A binder at this site faces a mixed chemical problem: greasy methionines lie among acidic and basic side chains on a helical surface, beside a glycine-rich loop that offers mostly backbone hydrogen bonds. The target is an LprI family lysozyme inhibitor from Rhodanobacter, and the binder is a nanobody. Every structure and binding outcome described here is computed, not measured.

Target sequence: MKGKLLSLLATFLVAPALATTPAPVCDIEMQSNQMERGMCAARLYKQADDYLNQLYKQQVKYEVDAKDLRDAQKAWLEYRDKSCAYEAPQSPPDVQGGSDEAEEKYRCLASYTLERARRLEDYIECQSWNGPCISGRASK

Starting nanobody: QVQLQESGGGLVQAGGSLRLSCAVSGIIFSIYDLYWYRQAPGKQRELVAIISVEGLTFYADSAKGRFTISRDNTKNTVYLQMDNLKPEDTAVYYCNAKDDDARYWGQGTQVTVSS

Numbering runs sequentially along each chain rather than by an antibody scheme, and residues belong to the binder unless marked as the target's. Initially, CDR2 covers target M35 and M39, CDR1 meets target E36 and R43, and the framework lies along the loop from target Q96 to S99. Each variant is built on, and compared with, the best design so far, called the incumbent.

## Variant 1: V53S

For V53S, the model expects binding to rise. This CDR2 position only grazes target R43, before and after, so serine may simply suit a polar rim better than valine does. In the framework, R66 gains packing on target Q96, while K64 loses its contacts with target Q96 and G97. The mutation is carried forward.

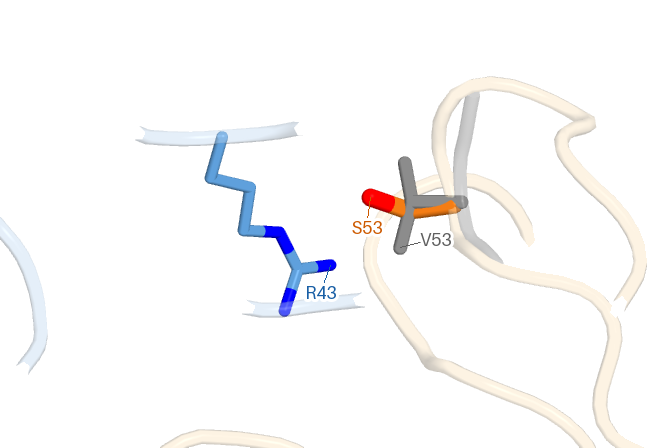
V53S beside target R43, with the old side chain in gray, the new one in orange and target residues in blue. The close-ups each come from a single predicted structure, whose polar contacts are dashed; the text follows the consensus of the predictions, so the two can differ.

## Variant 2: Y59V

Against the target, Y59V is predicted to perform worse than the incumbent. Y59, in CDR2, brushes target M35 and S99, whereas valine reaches only the methionine. A60 loses its packing on target M35, and D61 its packing and backbone hydrogen bond with target G97, suggesting that the tyrosine supports the segment that follows it.

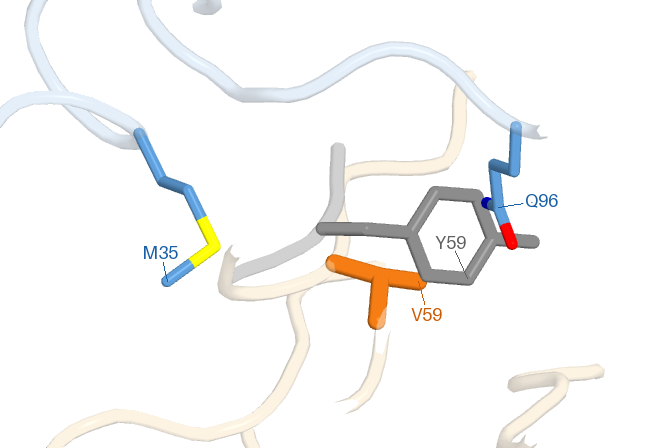
Y59V, shown with target M35 and Q96.

## Variant 3: D99N/A102S

D99N/A102S is computed to give a probable gain in affinity. These CDR3 mutations remove a negative charge and add a hydroxyl, but neither position holds a steady target contact before or after. The contacts do not explain the gain, and neither mutation can be credited alone. Both join the incumbent.

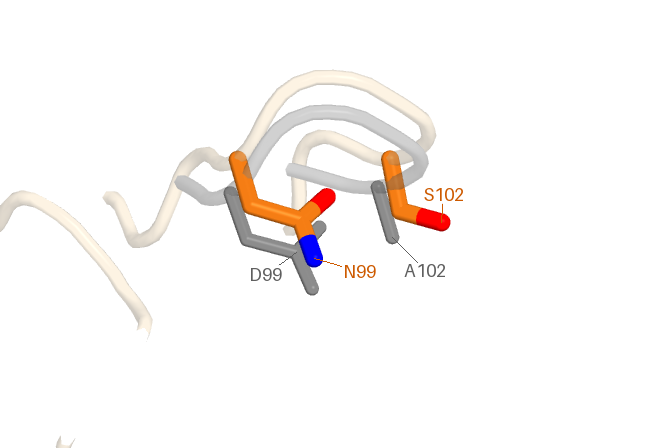
D99N/A102S, with no target residue near enough to be drawn.

## Variant 4: S52T/S53V

Applied to this binder, S52T/S53V is predicted to be detrimental. T52 rests on target M39 as serine did, and the restored V53 still skims target R43. However, D33 loses packing on target M39, and Y35 and I50 on target E36. Valine was already the less favored residue at 53, so threonine's own effect is unresolved.

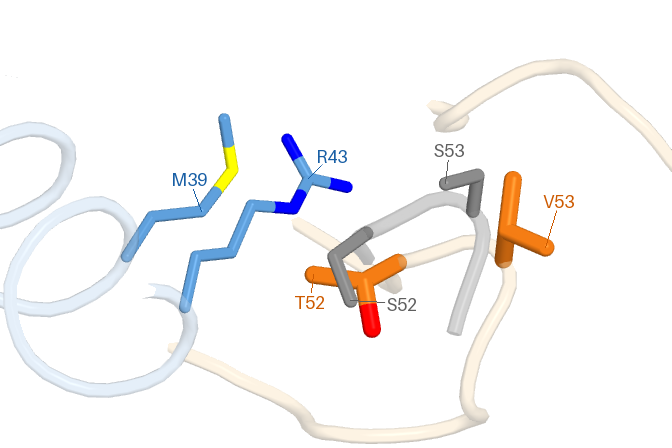
S52T/S53V, shown with target M39 and R43.

## Variant 5: S52W

With S52W, modelled binding drops sharply. S52 sits against target M39 in CDR2, and with tryptophan there the model cannot place the binder reliably. The indole is probably too large for the space that serine occupies.

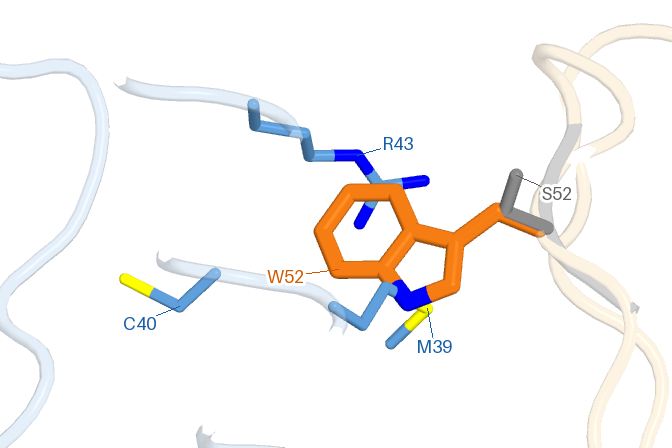
S52W laid onto the incumbent's pose, with target M39, C40 and R43.

## Variant 6: F58S

For F58S, the model expects binding to fall steeply. The F58 ring, in CDR2, lies across target M35, G38, M39 and A102, a nonpolar patch where glycine and alanine leave room for a flat side chain. The serine variant has no dependable binding arrangement, plausibly because a small polar residue cannot cover this surface.

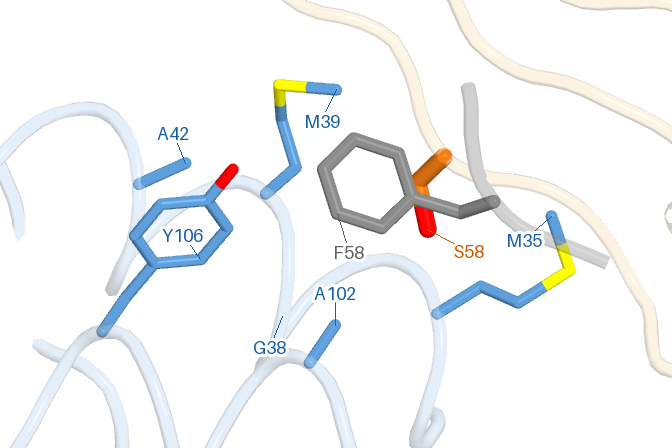
F58S, shown with target M35, G38, M39, A42, A102 and Y106.

## Variant 7: Y35D

The Y35D variant is predicted to perform far worse than the incumbent. Y35, in CDR1, packs against target E36 and hydrogen bonds to it. Aspartate gives up both interactions and brings a negative charge close to the glutamate, making repulsion a likely contributor. I50 also loses its packing on target M39.

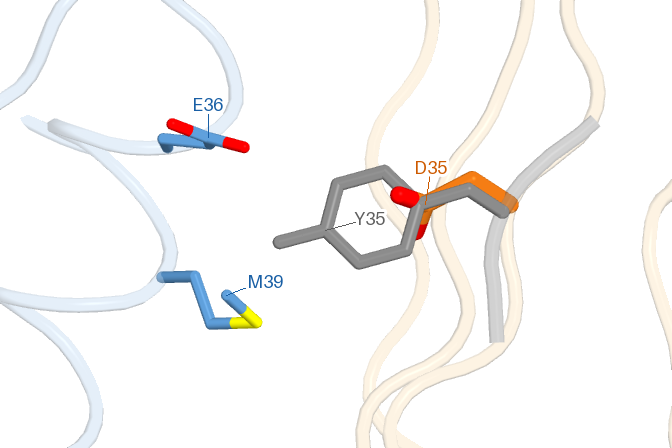
Y35D, shown with target E36 and M39.

## Variant 8: F58Y

F58Y is computed to give a probable large loss in affinity. Tyrosine keeps the ring that covers target M35, G38, M39 and A102, yet no trustworthy complex emerges. The added hydroxyl may be crowded or buried without a partner. Together with F58S, this suggests that the patch needs a side chain both bulky and wholly nonpolar.

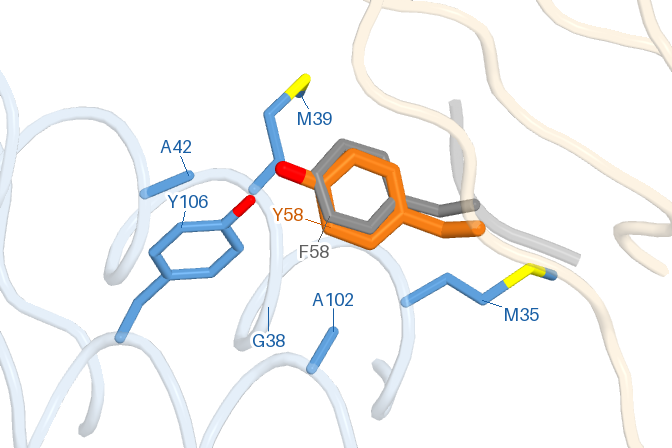
F58Y, shown with target M35, G38, M39, A42, A102 and Y106.

## Variant 9: D33L

D33L is predicted to be detrimental to binding. D33, in CDR1, packs against target M39 and forms a salt bridge with target R43; leucine makes only glancing contact with either. The salt bridge from K64 to target E101 also disappears. New packing by S52, E54 and L56, on target R43, K46 and M39 respectively, apparently fails to compensate.

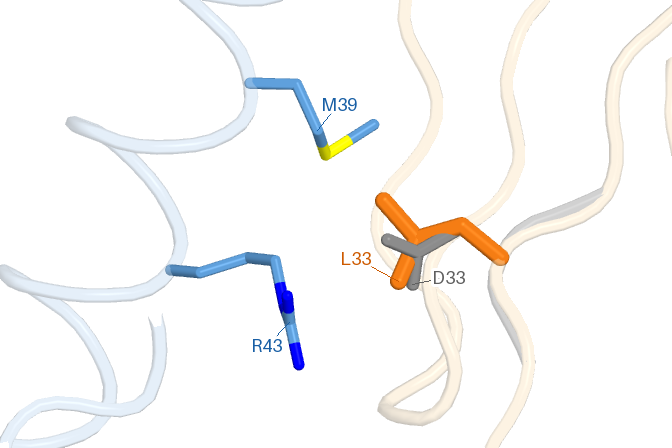
D33L with target M39 and R43, the incumbent laid onto the variant's pose.

## Variant 10: S52D

With S52D, binding drops in the model. Aspartate keeps the contact with target M39, but D33 and E54 lose their salt bridges to target R43, with E54 pairing with target K46 instead. I50 comes away from target M39. A larger, charged residue here seems to disturb the acids already arranged around the arginine.

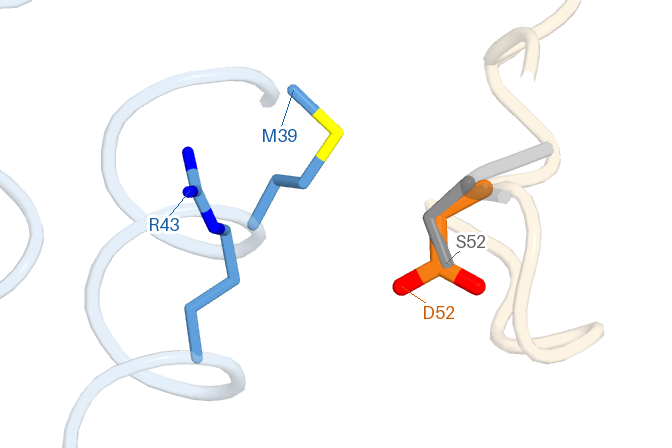
S52D, shown with target M39 and R43.

## Variant 11: Y59V

For Y59V, now on an incumbent carrying D99N/A102S, the model expects binding to fall. Valine keeps the light touch on target M35 but not that on target S99, and K64 loses its salt bridge to target E101. As in variant 2, the cost appears to lie in the neighboring framework.

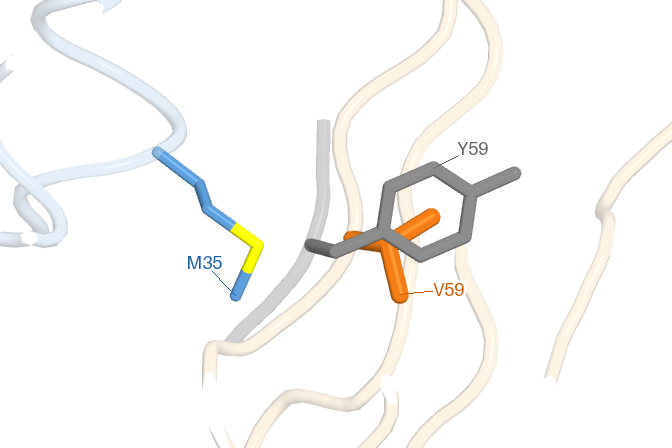
Y59V, shown with target M35.

## Variant 12: S53G/Y59N

S53G/Y59N is predicted to perform worse than the incumbent. G53 remains at the fringe of target R43, and N59 brushes target M35 without reaching target S99. D61 actually gains contacts with target Q96 and S99, so the contacts offer no clear explanation. Losing the tyrosine may matter, but glycine's added flexibility cannot be excluded.

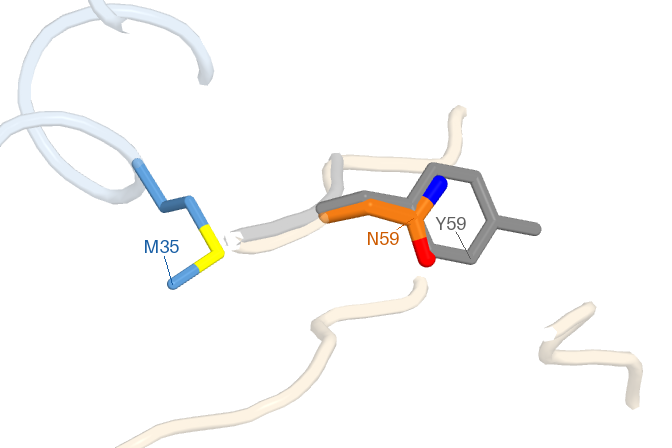
The Y59N mutation, shown with target M35.

## Variant 13: D33Y/K98I

D33Y/K98I is computed to give a probable large loss in affinity, and its placement on the target is uncertain. Tyrosine removes the charge that pairs with target R43, while isoleucine replaces a CDR3 lysine at the edge of target E36. The first change echoes D33L, but the two effects cannot be separated.

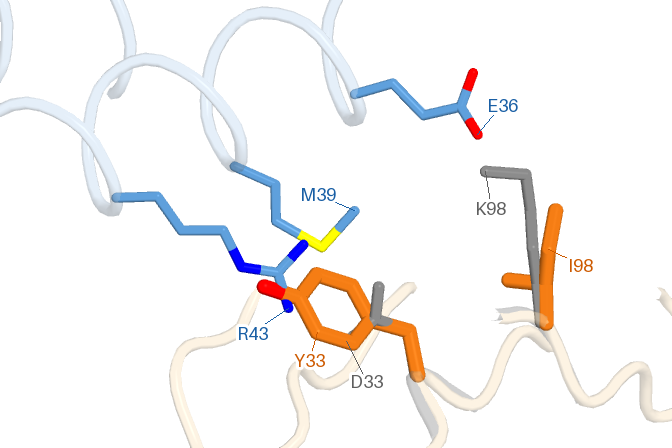
D33Y/K98I laid onto the incumbent's pose, with target E36, M39 and R43.

## Variant 14: T57P

Applied to this binder, T57P is predicted to be beneficial. Neither residue makes steady contact with the target, and R103 loses its salt bridge to target E36, so contacts do not account for the gain. Proline restricts the backbone and may steady CDR2 immediately before F58. The mutation is carried forward.

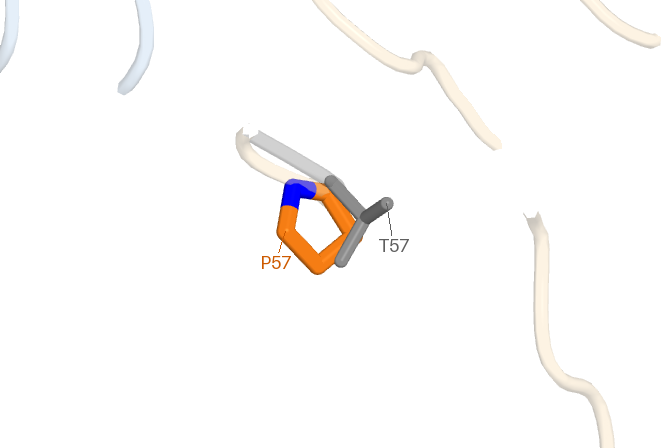
T57P, with no target residue close enough to be drawn.

## Variant 15: S52V

With S52V, modelled binding drops sharply, and no well-defined complex is found. Valine might seem a natural partner for target M39, but it adds a branch and removes serine's hydroxyl. Every replacement tried here is larger than serine, which points to limited room, although the hydroxyl may also matter.

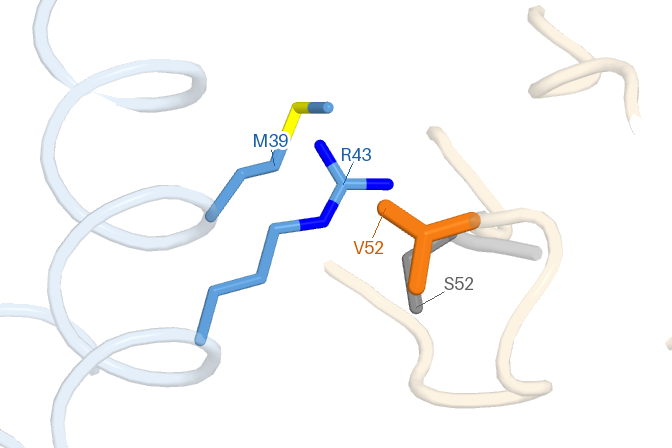
S52V, shown with target M39 and R43.

## Variant 16: Y59V

For Y59V, on the incumbent that includes T57P, the model expects binding to fall. Valine retains the faint contacts with target M35 and S99, but D61 loses its packing on target G97 and its hydrogen bonds to the backbone of target G97 and G98. The tyrosine again appears to help position the framework.

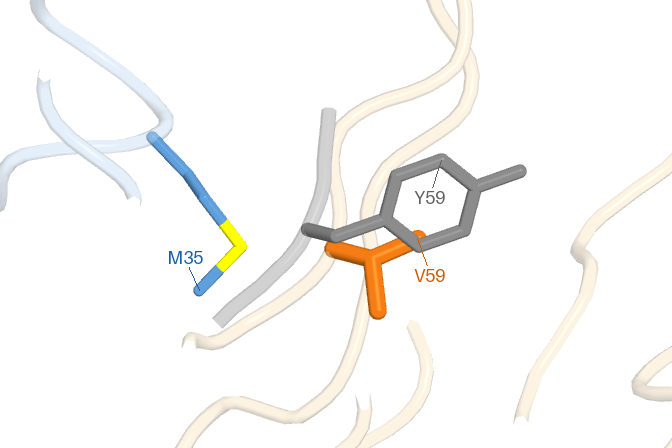
Y59V, shown with target M35.

## What the target asks of a binder

The best design is variant 14, which carries V53S/T57P/D99N/A102S. It is predicted to bind far better than the starting nanobody, with moderate confidence in the modelled interface.

Final nanobody: QVQLQESGGGLVQAGGSLRLSCAVSGIIFSIYDLYWYRQAPGKQRELVAIISSEGLPFYADSAKGRFTISRDNTKNTVYLQMDNLKPEDTAVYYCNAKNDDSRYWGQGTQVTVSS

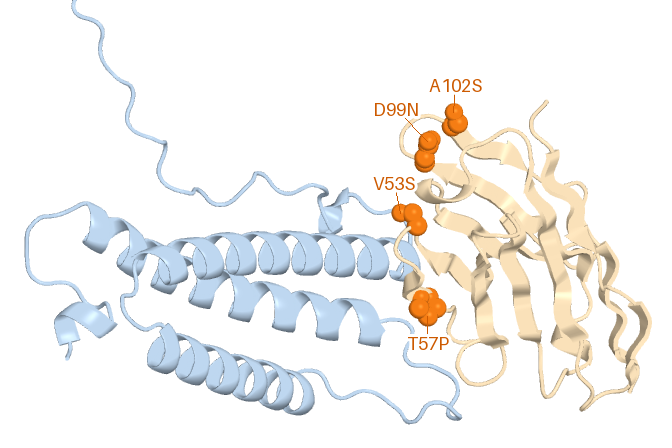
The final complex, with the target in pale blue, the binder in pale orange and side chains that differ from the start as orange spheres.

The predictions favor a nonpolar center over target M35 and M39, with phenylalanine at 58 and a small serine at 52, accompanied by the untested L47, I50 and A60. Around it, they favor a tyrosine at 35 to hydrogen bond with target E36, and acids at 33 and 54 facing target R43. D61, K64, R66 and K86 supply polar contacts to the target's Q96 to S99 loop and E101, and tyrosine at 59 seems to support part of that arrangement.

The predictions disfavor added bulk or charge at 52, a hydroxyl-bearing residue at 58, an acid at 35, loss of the acid at 33 and a smaller residue at 59. The computed gains all come from positions with little or no target contact, so the favored course is to preserve the central side chains and refine the loops around them.